Mutational analysis of a minibinder against a bacterial glyoxalase-family protein

A loop tryptophan, with a phenylalanine beside it, marks the binding site on the target, a bacterial glyoxalase/fosfomycin resistance/dioxygenase domain-containing protein. Its partner is an 81-residue minibinder. All structures and binding effects are computed, not measured.

Target sequence: MARLSYVIKFVADMDRAVAFYSETFGFAVKMTSPFWSEVDTGETVLALHPASAENPAGSCQLGFNLDDLRGFYEAGKVTFTAPPKEQHGTLLARMLDCEGAQVSLSG

Starting binder sequence: SNYRIGRLDPGILLATFPYSVLTSEGPSLLKAMFRLLQKVMEENGVKKVVVEFDNGELYLLRFKDGVYRFYPIETKEEAFQ

Here is the predicted structure of the unmutated complex.
């Protein structure tokens, strides 16, 4: 099973973006930092991350949580740009979608 | 894993991470660090963690008024304020 667990919005100004989403929609701020912030939209986390040349301001990256990321990787159905790597009992990976966009995976 | 968690004080944890968590490709490692620290803070009933990166930089992760805030500090003593 897979769930759309978060969306990462890449932003030019972290404090301005946190303020914008919390004030415009009434989302509760859950976390702030210079590197990663989160607002609660209910079922999916809206995460904010500094933009870069690879991920320009305004772009997004989808984040899916999978029940069996290692099995998904081993099935070889998609191109991985970062193979599964364990972090504290959870595997993390990145793949390309059908248009070549980076997609974050956890499981 | 490339981290250690100990105590600076009964109410303040001390965690060490490689600096690459902040600079690595993609946000996944950074998110994983924050989820771990939040879990450990909840399990230990603490509202503060000093995070020391292997390049010598210090940050404070603080939970107050329902919000986690992560920001740089210059000395570990600042966590006691």
């Amino acid at each position: 099973m897979a769930r759309l667990s978060y969306v990462i919005k890449f932003v030019a100004d972290m404090d301005r973006a946190v303020a914008f989403y919390s004030e415009t929609f009434g989302f509760a701020v859950k976390m702030t930092s210079p590197f990663w912030s989160e607002v609660d939209t209910g079922e999916t986390v809206l995460a904010l991350h500094p933009a870069s040349a690879e991920n320009p301001a305004g772009s997004c990256q989808l984040g899916f949580n999978l029940d069996d990321l290692r099995g998904f990787y081993e099935a070889g159905k998609v191109t991985f740009t970062a193979p599964p790597k364990e972090q504290h009992g959870t595997l993390l990976a990145r793949m390309l979608d059908c248009e070549g966009a980076q997609v974050s995976l956890s499981g | 894993s490339n981290y250690r968690i100990g105590r600076l004080d009964p109410g303040i944890l001390l965690a060490t991470f490689p600096y690459s968590v902040l600079t690595s490709e993609g946000p996944s490692l950074l998110k994983a660090m924050f989820r771990l620290l939040q879990k450990v803070m909840e399990e230990n009933g603490v509202k503060k963690v000093v995070v020391e990166f292997d390049n010598g930089e210090l940050y404070l992760l603080r939970f107050k008024d329902g919000v986690y805030r992560f920001y740089p500090i210059e000395t570990k003593e600042e966590a006691f304020q």

Each step mutates the current lead, the best binder so far, beginning with the starting design.

The first step combines L36M in helix 2 with Y59F in strand 4, where the original residues contact target H88 and F35, respectively. The predicted effect is to leave binding about as it is. Both contacts persist, and binder S1 gains a hydrogen bond to the backbone of target H88. The tyrosine hydroxyl appears dispensable, but neither mutation is kept.

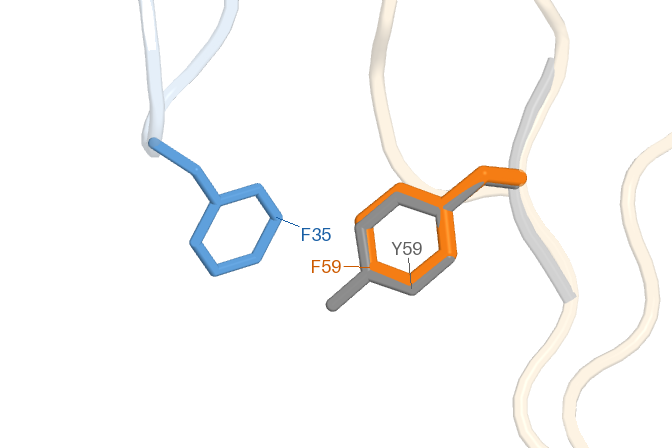
Y59F beside target F35, with the old side chain gray, the new one orange and target residues blue. Dashes in these pictures mark polar contacts in a single prediction; the description keeps to bonds found in a majority of the models.

R35K alters a helix 2 arginine that forms a salt bridge with target E38, while R69T alters a strand 5 residue grazing target T32. This variant's predicted affinity stays roughly level with the current lead's, and it is set aside. K35 has no stable target contact and T69 remains peripheral, suggesting that the salt bridge contributes little.

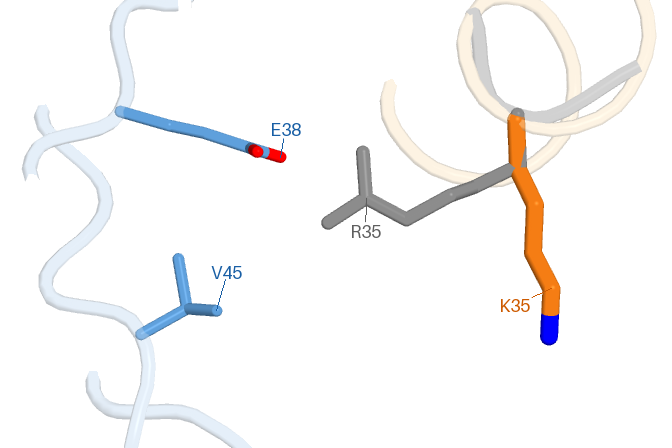
R35K with target E38 and V45.

F34H replaces a helix 2 phenylalanine resting against target M31 and W36. Following this mutation, the modelled complex shows impaired binding. Histidine touches the same residues, but its smaller, more polar ring probably suits them less. Elsewhere, binder S28 gains a hydrogen bond to target S104, and binder A32 leaves target Q87.

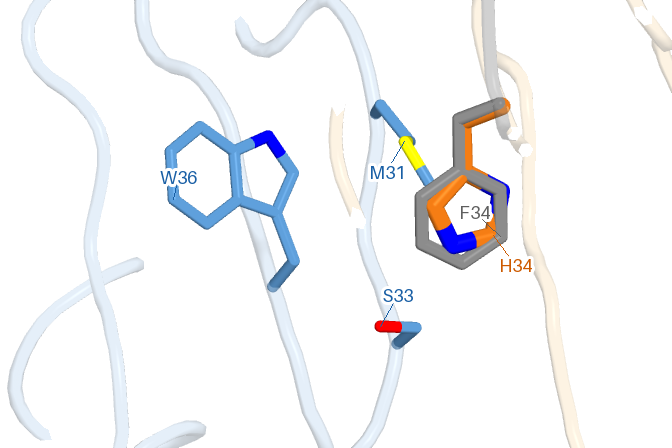
F34H with target M31, S33 and W36.

The next step pairs F34M with L22W, at a helix 1 leucine contacting target F35. This variant is expected to bind far more weakly than the current lead. W22 still meets target F35, but binder F70 no longer does, and M34 keeps target M31 while losing W36. Either crowding by tryptophan or loss of the ring at position 34 could be responsible.

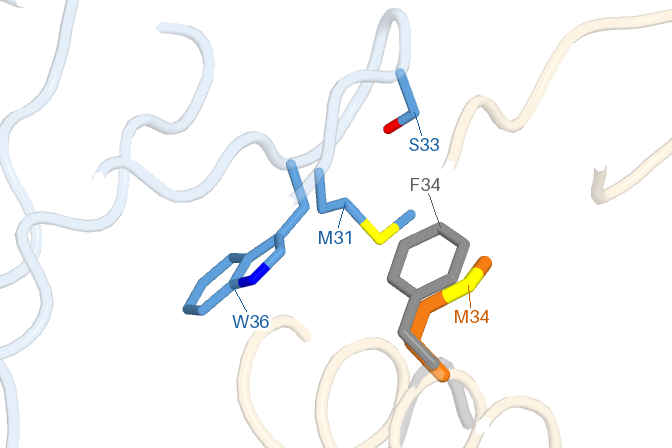
F34M with target M31, S33 and W36.

F34Y adds a hydroxyl to the same ring, and V67E replaces a strand 5 valine lying against target V29. We would expect binding to be weaker than the current lead's. E67 keeps that contact and adds a hydrogen bond to target T32, whereas Y34 loses target W36. Lost aromatic packing is a plausible cause, although the new charge may also contribute.

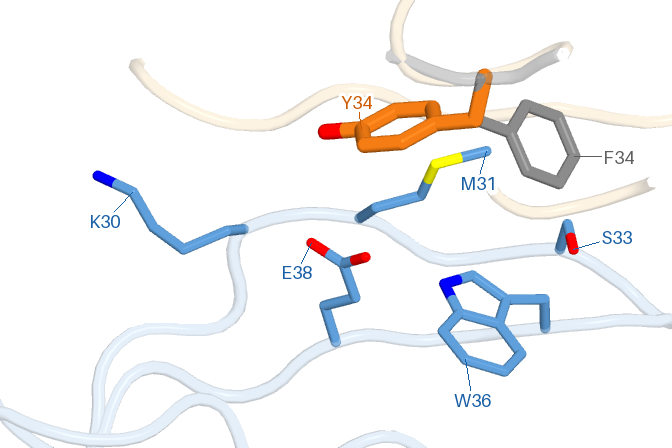
F34Y with target residues including M31 and W36.

L36F enlarges the helix 2 residue that meets target H88. Predicted binding moves in neither direction, so the starting design remains the current lead. Phenylalanine contacts the same histidine, and its extra surface apparently finds no further partner.

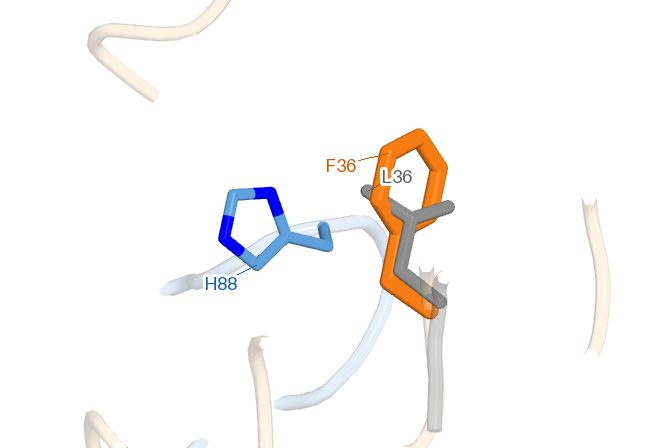
L36F beside target H88.

K31R and Q38H both lie in helix 2, where the lysine rests on target Y6 and W36 and the glutamine only brushes target M31. Their computed effect is to strengthen binding, and this variant becomes the current lead. Both positions keep their partners, while binder A32 loses target Q87 and binder R35 loses its salt bridge. Arginine's flat guanidinium group may suit the aromatic rings better, but its contribution cannot be separated from that of H38.

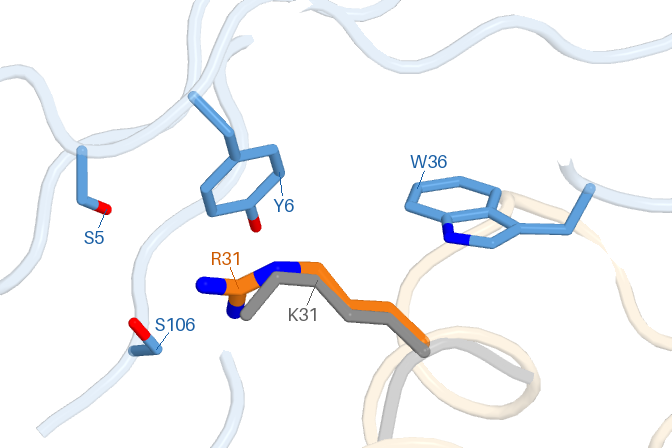
K31R with target S5, Y6, W36 and S106.

G26N adds a side chain in the loop before helix 2, where glycine has no lasting target contact. The variant's predicted affinity rises above the current lead's, and the mutation is carried forward. N26 lies against target R94. Nearby, binder P27 gains contact with target F10, S28 a hydrogen bond to target Y6, and L29 contact with target H88. Replacing the flexible glycine may help seat the start of the helix.

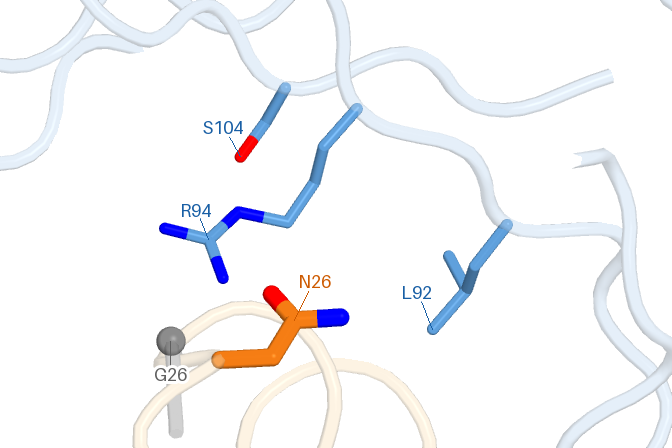
G26N with target L92, R94 and S104.

A32V enlarges a helix 2 alanine that now touches target H88. After this mutation, the modelled complex shows essentially unchanged binding, and alanine stays. Valine also reaches target T90 and L92, but binder L29 loses target H88, so the gains and the loss may cancel.

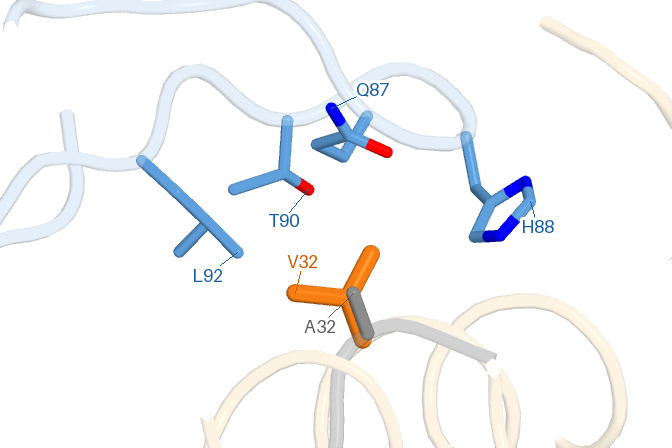
A32V with target Q87, H88, T90 and L92.

E25Q neutralizes a loop residue at the fringe of target R94, and R31D reverses the charge lying against target Y6 and W36. This variant is predicted to bind more weakly than the current lead. Q25 contacts target E54, while D31 loses target Y6 and sits near target E38. Binder P27 and L29 also lose contacts. Shorter reach and repulsion between carboxylates are likely causes, although R31D is not tested alone.

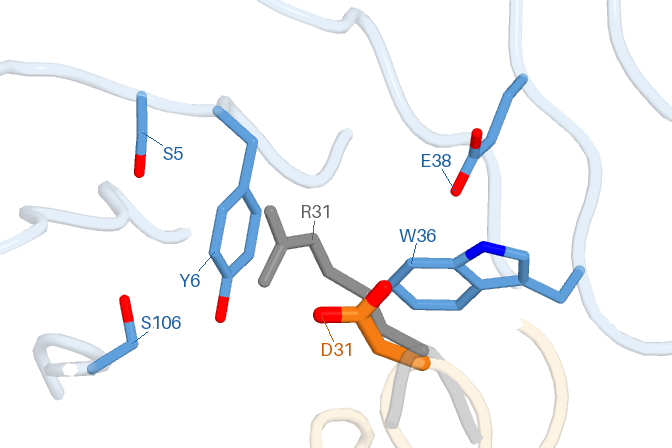
R31D with target residues including Y6, W36 and E38.

E25R makes that same loop residue near target R94 positive. We would expect binding on par with the current lead's, and the mutation is not kept. R25 forms a salt bridge with target E54 and a backbone hydrogen bond to target R94. These may barely repay the cost of ordering and desolvating a flexible residue.

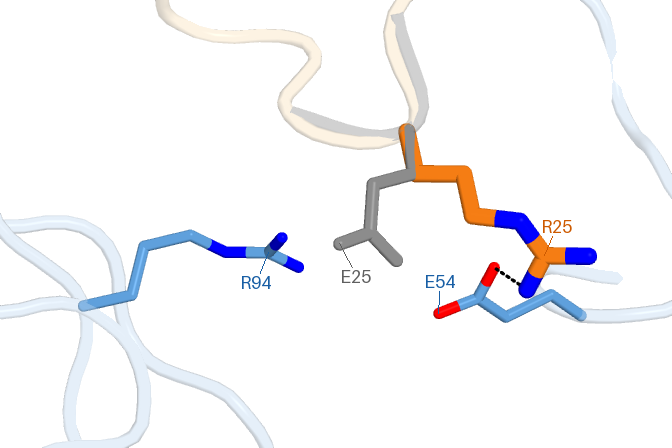
E25R with target E54 and R94.

R31Y replaces the arginine on target Y6 and W36, while M33Q changes a helix 2 residue that skims target H88. The predicted direction for binding is downward. Both new residues keep those partners, though binder L29 loses target H88. The contacts do not clearly explain the decline, which could reflect the missing positive charge or an effect of glutamine on the binder's own packing.

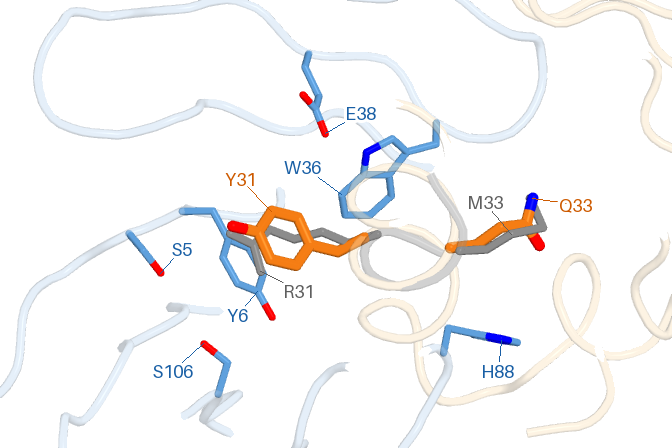
R31Y and M33Q with target residues including Y6, W36 and H88.

N26D places a negative charge at the loop position touching target R94, and L36F is tried again opposite target H88. Their modelled effect is to leave binding much as it is, and neither is retained. D26 adds a salt bridge with target R94 and F36 keeps its contact. However, binder S28 loses its hydrogen bonds to target Y6 and S104, and L29 leaves target H88, possibly offsetting the gain.

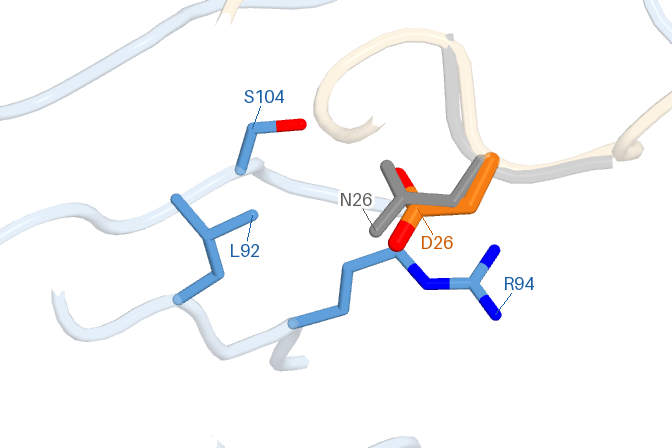
N26D with target L92, R94 and S104.

R31V alone shortens the side chain resting on target Y6 and W36. The variant's predicted affinity sinks far below the current lead's. Valine keeps only target W36, binder S28 loses its hydrogen bonds, and binder P27 leaves target F10. Contacts regained elsewhere, including the salt bridge of binder R35, do not compensate. Valine probably lacks the necessary reach and charge, and its branching is also unfavorable in a helix.

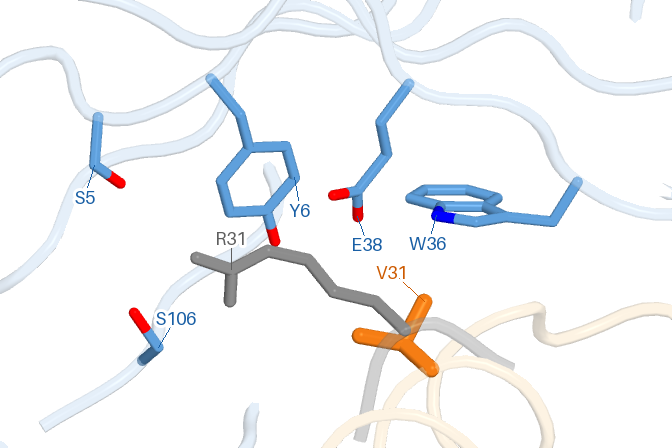
R31V with target residues including Y6, W36 and E38.

L22M changes the leucine on target F35, and Y68A truncates a strand 5 tyrosine that contacts target M31 and pairs through its backbone with target K30 and T32. Following these mutations, the complex shows impaired binding in the model. All of those contacts survive, so they do not explain the result. Alanine may bury less surface, or methionine may fit less snugly.

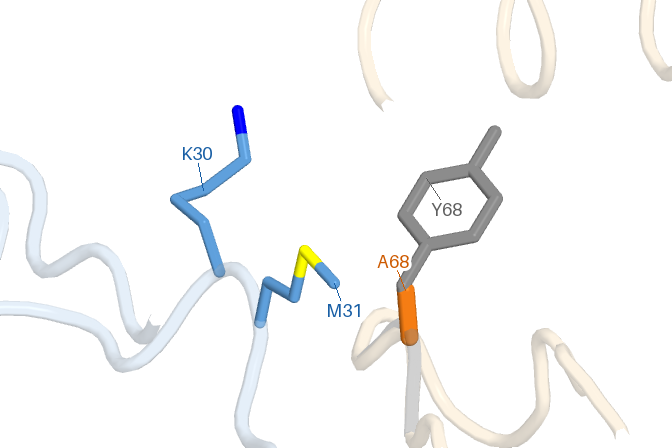
Y68A with target K30 and M31.

Y68M puts a long, nonpolar side chain at the same strand position beside target M31. The variant is expected to bind about as well as the current lead, and tyrosine stays. Backbone pairing and side-chain contact both persist, suggesting that an aromatic ring is not required here.

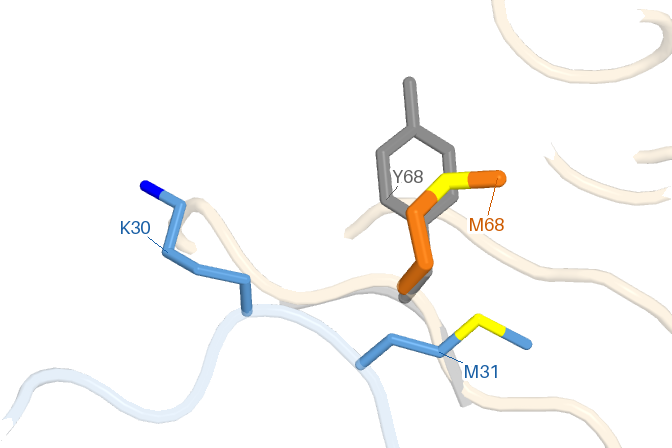
Y68M with target K30 and M31.

The best design overall carries G26N, K31R and Q38H. It is predicted to bind far better than the starting design, and its interface is modelled with confidence.

Final binder sequence: SNYRIGRLDPGILLATFPYSVLTSENPSLLRAMFRLLHKVMEENGVKKVVVEFDNGELYLLRFKDGVYRFYPIETKEEAFQ

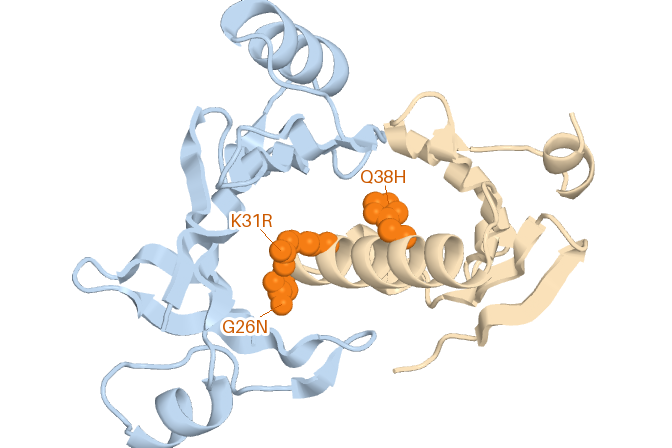
The final complex, with the target pale blue, the binder pale orange and side chains that differ from the start as orange spheres.

The predictions favor a binder that lays helix 2 across target Y6 and W36 and pairs strand 5, through positions 68 and 70, with the backbone of target K30 and T32. Hydrophobic binder residues at 22, 30, 59 and 70 surround target F35. Among the side chains tried, the preferences are long, cationic arginine at 31, phenylalanine at 34 against target M31 and W36, and asparagine, or perhaps aspartate, at 26 against target R94. Binder positions 25, 32, 35, 36 and 59 tolerate change, position 68 accepts methionine, and added salt bridges bring no clear predicted gain. The predictions disfavor designs with short, acidic or aromatic residues at 31, replacement of F34, or alanine at 68 combined with methionine at 22.